The target is an iron-only hydrogenase system regulator from Bacteroidota.

Target sequence: MNTIRILGIYAGEKVSDKAALQKVLTNYGNIIRTRLGLNQEEGKYGIIILELAGDEQEMLYFENALLKIEGLEIQKMQFIDS

Starting antibody Fv, with each chain numbered sequentially: VH: QVQLQESGPGLVKPSETLSLTCTVSGGSISISLVQWGWIRQPPGKGLEWIGSISHSGSPYYNPSLKSRVTISVDTSKNQFSLKMNSMTAADTAVYYCARTRLERDEQKRGLLLAYFDYWGQGTLVTVSS VL: QSALTQPPSVSGAPGQRVAISCTGSSADDDFDDGVHWYQQLPRTAPKLLIYGNSYRPSGVPDRFSGSQSGTSASLVITGLQPEDEADYFCQSIDFERHTWVFGTGTKVTVL

Backbone model:
């Protein structure tokens, strides 16, 4: 069973510490297979789409680090490829 | 119910390597949302985390011990192990194996919790000539 | 040594209330990742008592309660009983550094 994991990150205007987001993305770069940035009008907010691969427990730690960033919203999607 | 049991020598000579094994029964070592850890307690003193490992073999170590500690998992035997090099008298302690449960706190946006929910009985290791 | 500070001992008569503090000494000790408490009866392994600051596992009496504020956490025992005489340890984790830290331990004596 092969699990495909996608993570959406919404960094809106309520996110005051955008440097913390970049630090977390850097710290967990080893489990980020693909990163897509979506441009937003006027730069008010950004959306980042990630394909995750690697150690499942590191993915839990990554998600936890993101959840600590005030104002940040995340959405998860997974597919099971048998 | 999950049970953990430490095994290994009770006496180790200075400069030698400690080798301990923890056998997991009443459940599989290969489950998600857990880690398998080693903790020690010198006689009459507090608890010190040594390290932990997931069933997939990803180890985490106490930075103060990292240079001389190796933790491994053998899923076919339902066991995980501790090796600690260059033992000294200061390493005399009761060594515990324990299971870490990883759980999301639904009341706090799903923030992750990690705590030791099952412990072995402990095994005393004495470092002496 | 451990990084979390606890008083070395506390005592109380049966039926009384005792409180055990757990305080950090570094930037990682704001307890965002939760504080957990363990009871260690004499000559036994530690046992989980409280997790996630205040949650009680099944089988732990409600006279045990926990709380956290800022860089400090507390375990409270009300209605103190003779069987509560034990060592109590707090524990935190720094998920980013993948490190686990125990408190220095508190001996509870029932008078």
């Amino acid at each position: 069973m092969n699990t495909i994991r996608i993570l959406g990150i919404y960094a809106g205007e309520k996110v005051s510490d955008k440097a913390a987001l970049q630090k977390v993305l850097t710290n967990y770069g080893n489990i980020i297979r693909t990163r897509l940035g979506l441009n937003q009008e006027e730069g008010k907010y950004g959306i980042i789409i990630l394909e995750l691969a690697g150690d499942e427990q590191e993915m839990l730690y990554f998600e936890n680090a993101l959840l600590k960033i005030e104002g940040l919203e995340i959405q998860k999607m997974q597919f099971i490829d048998s | 119910q999950v049970q953990l049991q430490e095994s290994g020598p009770g006496l180790v000579k200075p400069s030698e390597t400690l080798s301990l094994t923890c056998t997991v029964s009443g459940g599989s070592i290969s489950i998600s949302l857990v880690q398998w850890g080693w903790i020690r307690q010198p006689p009459g003193k507090g608890l010190e985390w040594i390290g932990s490992i997931s069933h997939s073999g990803s180890p985490y170590y106490n930075p103060s011990l990292k240079s001389r500690v190796t933790i491994s998992v053998d899923t076919s035997k339902n066991q995980f192990s501790l090796k600690m090099n260059s033992m000294t008298a200061a390493d005399t302690a009761v060594y515990y194996c324990a299971r870490t449960r990883l759980e999301r706190d639904e009341q706090k946006r799903g923030l992750l919790l990690a705590y030791f929910d099952y412990w072995g009985q402990g095994t005393l290791v004495t470092v002496s000539s | 040594q451990s990084a979390l500070t606890q008083p070395p001992s506390v005592s109380g008569a049966p039926g009384q209330r005792v409180a055990i503090s757990c305080t950090g000494s570094s930037a990682d000790d704001d307890f965002d990742d939760g504080v957990h408490w363990y009871q260690q009866l004499p000559r036994t392994a530690p046992k989980l008592l409280i997790y996630g600051n205040s949650y009680r596992p099944s089988g732990v009496p409600d006279r045990f309660s926990g709380s956290q504020s800022g860089t400090s956490a507390s375990l409270v025992i009300t209605g103190l009983q003779p069987e509560d005489e034990a060592d109590y340890f707090c524990q935190s984790i720094d998920f980013e550094r993948h490190t686990w830290v125990f408190g220095t331990g508190t001996k509870v004596t029932v008078l």

Every structure and outcome here is a computational prediction, untested by experiment.

## Variant 1: L:W100->N

L:W100, in CDR-L3, has no steady contact with the target (L: and H: mark the binder's light and heavy chains, and target residues have no prefix). The L:W100->N form is predicted to grip the target more tightly, so it becomes the parent, the design that later substitutions build on.

The asparagine makes no steady contact either, which leaves the gain unexplained.

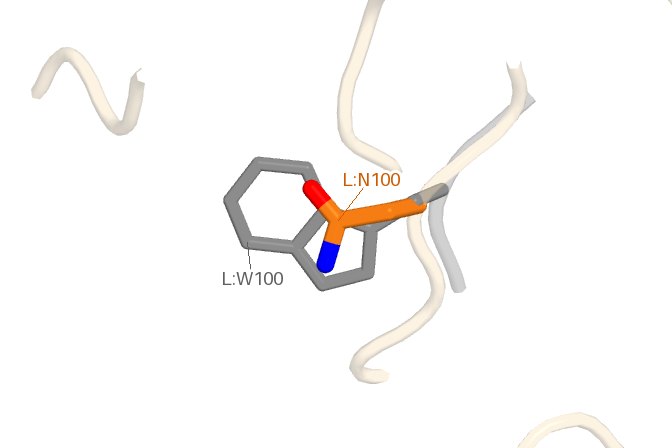
L:W100->N, with the old side chain gray and the new one orange; target residues, blue in these close-ups, are too distant to appear here. Dashes in these pictures mark polar contacts in a single prediction; some don't hold up in repeat predictions, and the text doesn't count them.

## Variant 2: H:S32->W, H:S54->H, H:L112->I, L:D33->E

In the parent, H:S32 makes a backbone hydrogen bond with Q57, H:S54 grazes D55 and Q57, and L:D33 forms a salt bridge with K68. H:L112, in CDR-H3, nestles against the helical residues L60, Y61 and N64. Bottom line on this set: much poorer predicted binding.

H:W32 adds packing against L60, H:H54 hydrogen-bonds to Q57, and L:E33 reaches N64 while keeping K68. But H:I112 loses Y61, and H:V34 loses its backbone bond with Q57. Isoleucine branches closer to the backbone than leucine and may fit the helix badly, though no substitution can be singled out.

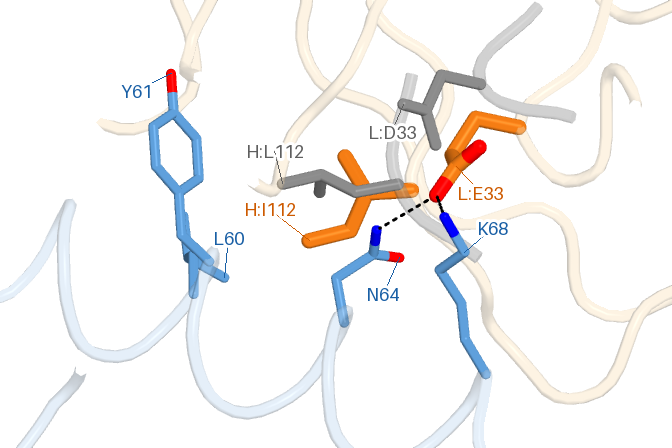
H:L112->I and L:D33->E beside target L60, Y61, N64 and K68.

## Variant 3: H:S56->T, H:G57->S, H:R104->S, L:D33->E

H:S56 and H:G57, in CDR-H2, skim D55. H:R104 pairs with E63 but lies near the like-charged K76, and L:D33 pairs with K68. In this variant, the modelled bond with the target is about as strong as in the parent, which is kept.

H:T56 and H:S57 still only skim D55, L:E33 keeps the K68 salt bridge, and H:S104 has no steady contact. Losing the attraction to E63 may be offset by relief from K76's repulsion.

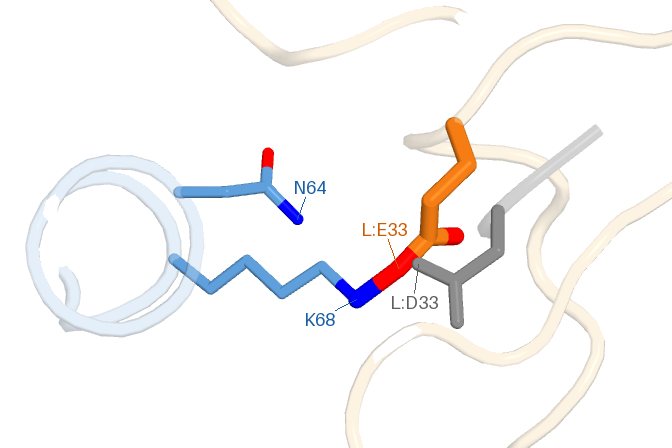
L:D33->E with target N64 and K68.

## Variant 4: H:L111->A

H:L111, in CDR-H3, rests against target L67. For the H:L111->A variant, binding is expected to deteriorate.

Alanine only brushes N64 and L67. Its methyl group is probably too short to replace the hydrophobic contact between the leucines, and H:L111 stays.

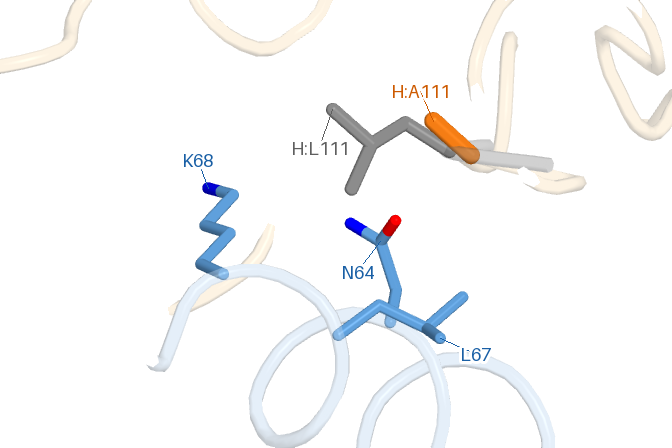
H:L111->A with target N64, L67 and K68.

## Variant 5: L:D33->N

This substitution removes the charge from the CDR-L1 aspartate that pairs with K68. In the modelled complex, L:D33->N is a roughly affinity-neutral change, and it is not carried forward.

Asparagine hydrogen-bonds to N64 and K68, while nearby L:D30 picks up a salt bridge with K68. These replacements plausibly cover the loss.

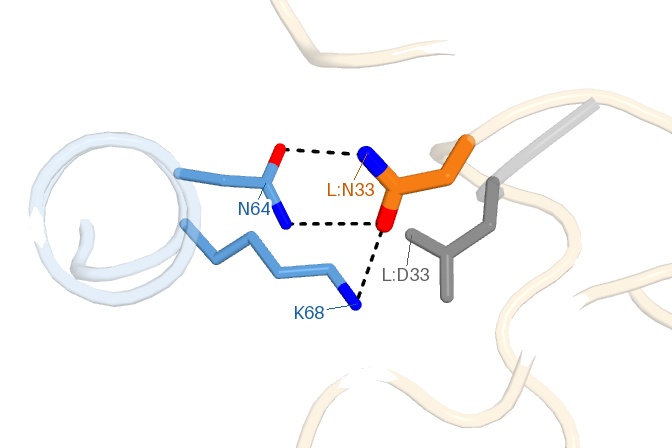
L:D33->N with target N64 and K68.

## Variant 6: H:A114->E

H:A114 sits in CDR-H3 without a steady target contact. Where H:A114->E is made, predicted affinity is essentially preserved, and the parent stands.

The longer glutamate reaches Y61 and hydrogen-bonds to it. H:S56 gains a bond to D55 and H:L102 meets Y61, but L:H98 loses its bond to E58. That loss, or the cost of stripping water from a carboxylate, may cancel the gains.

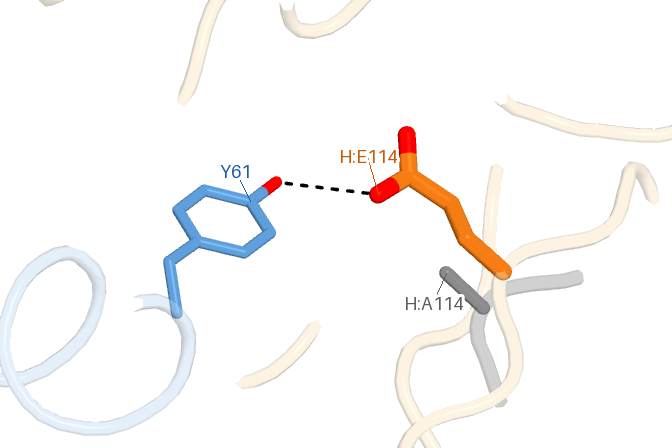
H:A114->E with target Y61.

## Variant 7: L:I93->W

L:I93, in CDR-L3, makes only glancing contact with Y61. The L:I93->W form is predicted to grip about as tightly as the parent and is set aside.

Despite its size, tryptophan finds no steady target contact, and the bond from L:H98 to E58 disappears. Neither lost contact appears essential.

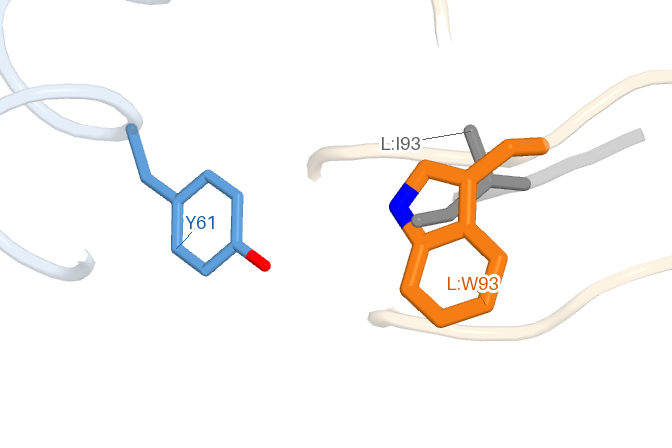
L:I93->W with target Y61.

## Variant 8: H:F116->L

H:F116 lies near the end of CDR-H3 and makes no lasting contact with the target. Bottom line on H:F116->L: computed binding is largely unaffected, and the parent remains.

Leucine also stays off the target, and is presumably hydrophobic enough to fill the same role within the antibody.

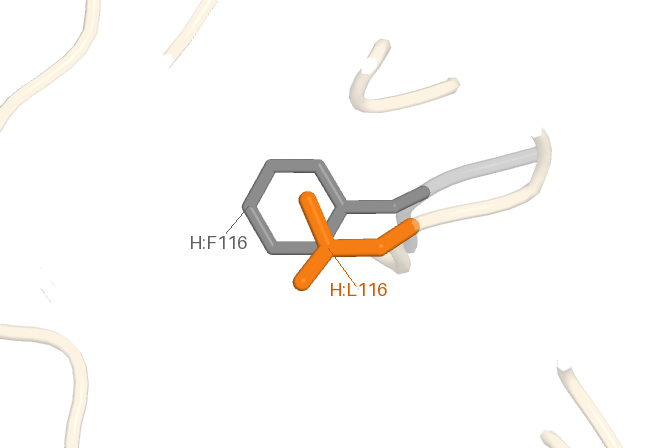
H:F116->L, with no target residue near enough to draw.

## Variant 9: H:S32->K

H:S32, in CDR-H1, engages Q57 through a backbone hydrogen bond. In the H:S32->K variant, predicted binding is about as strong as in the parent, so the serine stays.

Lysine only grazes E56, forming no salt bridge. H:V34 and H:Q35 also lose their bonds with Q57, while H:S56 gains one to D55. This polar network seems able to rearrange at little cost.

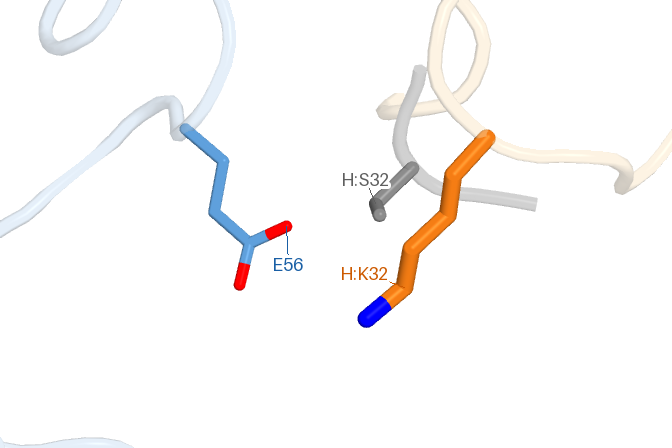
H:S32->K with target E56.

## Variant 10: H:S32->G

The same serine, with its backbone bond to Q57, now loses its side chain altogether. For H:S32->G, binding is expected to persist almost unchanged, and the parent is retained.

Glycine has no steady target contact, further suggesting that this position's bond with Q57 contributes little.

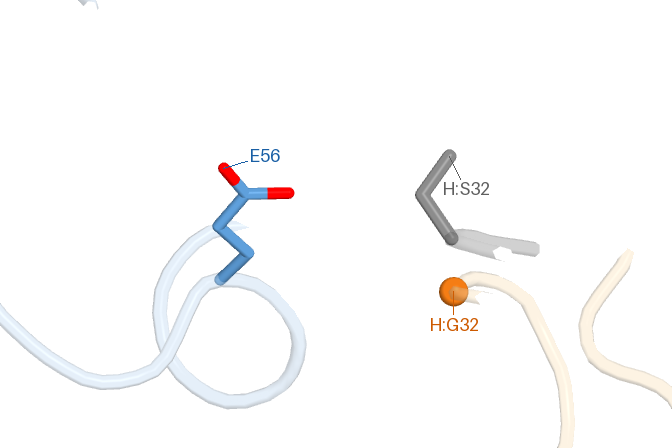
H:S32->G with target E56.

## Variant 11: H:S32->A, H:Y60->H, H:R109->I, H:L112->F

In the parent, H:S32 bonds with Q57, and H:Y60 lies against E58 and hydrogen-bonds to it. H:R109 bonds to the backbone of L67, and H:L112 sits against L60, Y61 and N64. In the modelled complex, this combination is a sharply affinity-reducing change.

The binder can no longer be placed reliably, so its new contacts are unknown. Given the tolerance at H:S32, the other substitutions are likelier causes. Phenylalanine may crowd the leucine's site, histidine may fall short of E58, and isoleucine's side chain cannot hydrogen-bond.

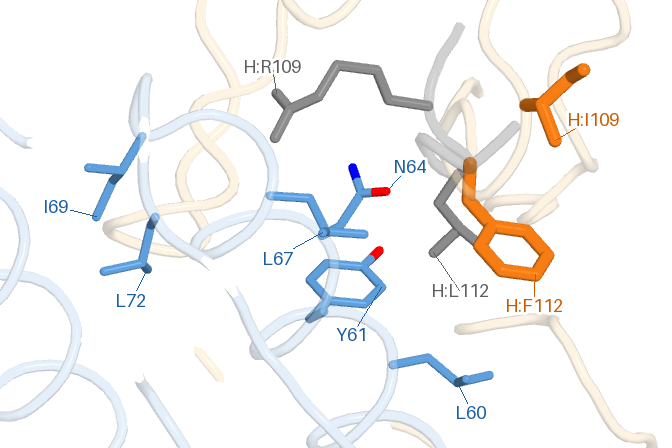
H:L112->F and H:R109->I with target L60, Y61, N64, L67, I69 and L72.

## Variant 12: H:G57->E

H:G57 lies just within reach of D55. With H:G57->E, computed affinity holds roughly level, and the substitution is not kept.

Glutamate makes no steady contact, while H:S56 gains a hydrogen bond to D55. The new negative charge probably points into solvent, avoiding the aspartate.

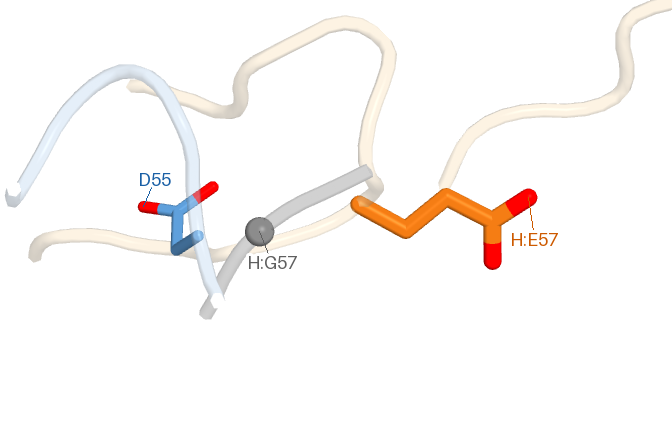
H:G57->E with target D55.

## Variant 13: H:S56->P, H:G57->L, H:G110->F, H:L111->I

H:S56 and H:G57 lightly touch D55, while H:G110 skims L67 and H:L111 presses against it. This form of the binder is predicted to grip far less tightly than the parent.

No trustworthy bound arrangement emerges, so contacts cannot explain the drop. Adding proline and replacing glycines with bulky residues could distort both loops, and isoleucine may fit L67 less well, but these effects cannot be separated.

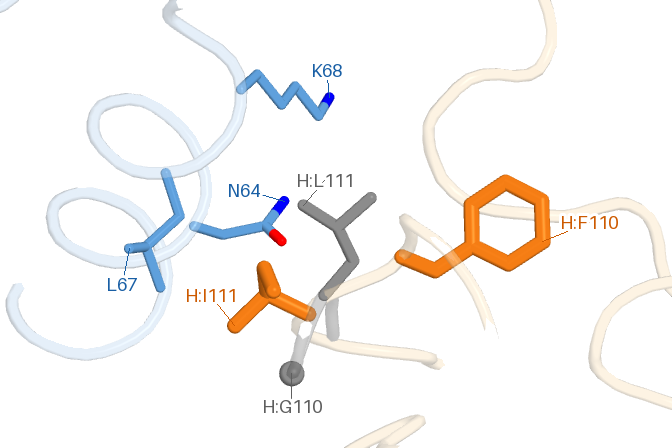
H:L111->I and H:G110->F with target N64, L67 and K68.

## Variant 14: L:E96->A

L:E96, in CDR-L3, has a marginal contact with N27. Bottom line on L:E96->A: predicted binding is about the same, and the glutamate stays.

Alanine makes no steady contact, so the touch on N27 probably matters little.

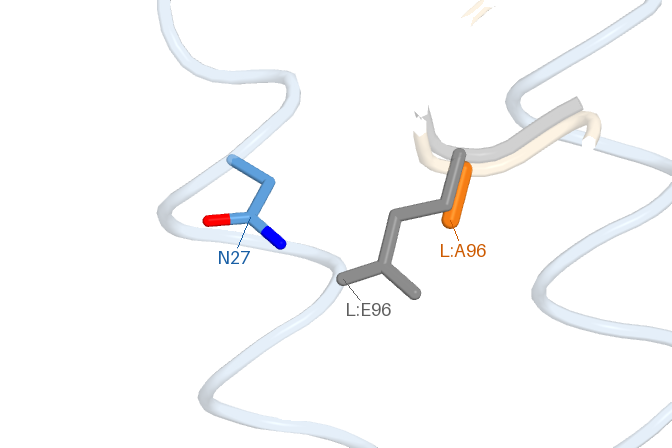
L:E96->A with target N27.

## Variant 15: H:L33->M, H:S54->Y, H:S58->R, H:A114->E

H:L33, in CDR-H1, grazes L60. In CDR-H2, H:S54 skims D55 and Q57, and H:S58 skims D55. H:A114 has no steady contact. In this variant, the predicted bond with the target is stronger than in the parent, and all four substitutions are kept.

H:M33 now packs against L60. H:Y54 lies against E56 and Q57 and hydrogen-bonds to E56, H:R58 rests on D55 and forms a salt bridge with E58, and H:E114 bonds to Y61. Nearby, H:S56 gains a bond to D55, H:Y60 meets Q57 and H:L102 meets L60, while the bonds from H:V34 to Q57 and L:H98 to E58 are lost.

Longer side chains seem to turn near misses into real contacts, with arginine complementing an acidic patch. H:A114->E is neutral alone, so the gain probably needs at least one of the other three.

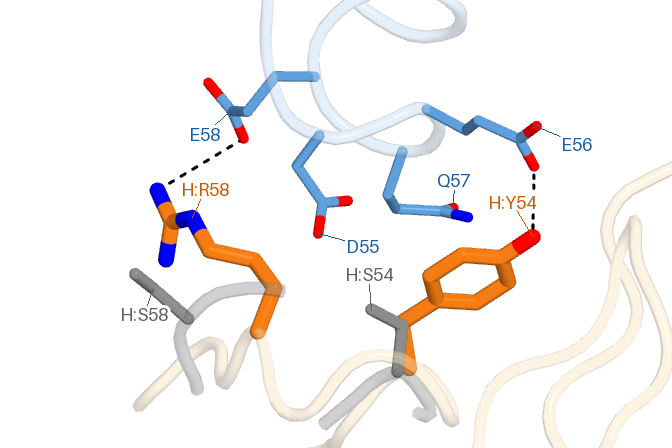
H:S54->Y and H:S58->R with target D55, E56, Q57 and E58.

## The resulting design

The best design combines L:W100->N with H:L33->M, H:S54->Y, H:S58->R and H:A114->E. It is predicted to bind far better than the starting antibody, through a confidently modelled interface.

Final sequence: VH: QVQLQESGPGLVKPSETLSLTCTVSGGSISISMVQWGWIRQPPGKGLEWIGSIYHSGRPYYNPSLKSRVTISVDTSKNQFSLKMNSMTAADTAVYYCARTRLERDEQKRGLLLEYFDYWGQGTLVTVSS VL: QSALTQPPSVSGAPGQRVAISCTGSSADDDFDDGVHWYQQLPRTAPKLLIYGNSYRPSGVPDRFSGSQSGTSASLVITGLQPEDEADYFCQSIDFERHTNVFGTGTKVTVL

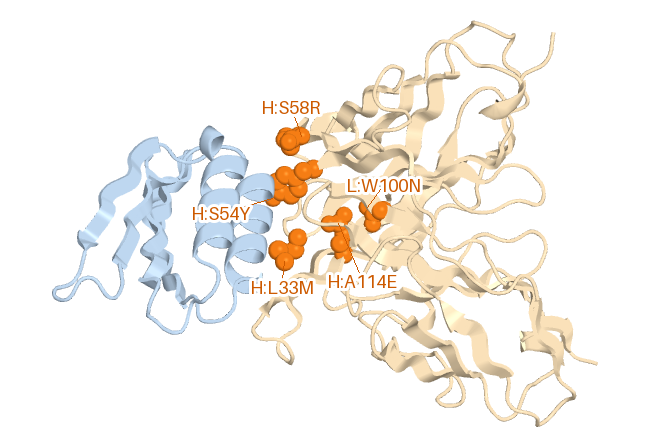
The final complex, with the target pale blue, the binder pale orange and the side chains that differ from the start as orange spheres.

## What this target wants

The predictions favor hydrophobic cover for the helical face formed by L60, Y61 and L67. H:L111 and H:L112 supply it, helped by H:M33, H:L102 and L:F95, while H:Q35 and H:E114 hydrogen-bond to Y61. At the acidic stretch from D55 to E58, they favor long hydrogen-bonding or positive side chains, as in the combination of H:Y54, H:R58 and H:Y60.

Opposite K68, position L:33 accepts aspartate or asparagine, and apparently glutamate too. H:R109 holds the L67 backbone and L:E96 pairs with K23 in the final model, though neither contact's value is isolated. Asparagine is favored over tryptophan at L:100 without any steady target contact.

The clearest thing to avoid is trimming H:L111 to alanine. Replacing H:L112, or loading the heavy-chain loops with proline and bulky substitutes for glycine, also looks risky, although that evidence comes only from combined substitutions.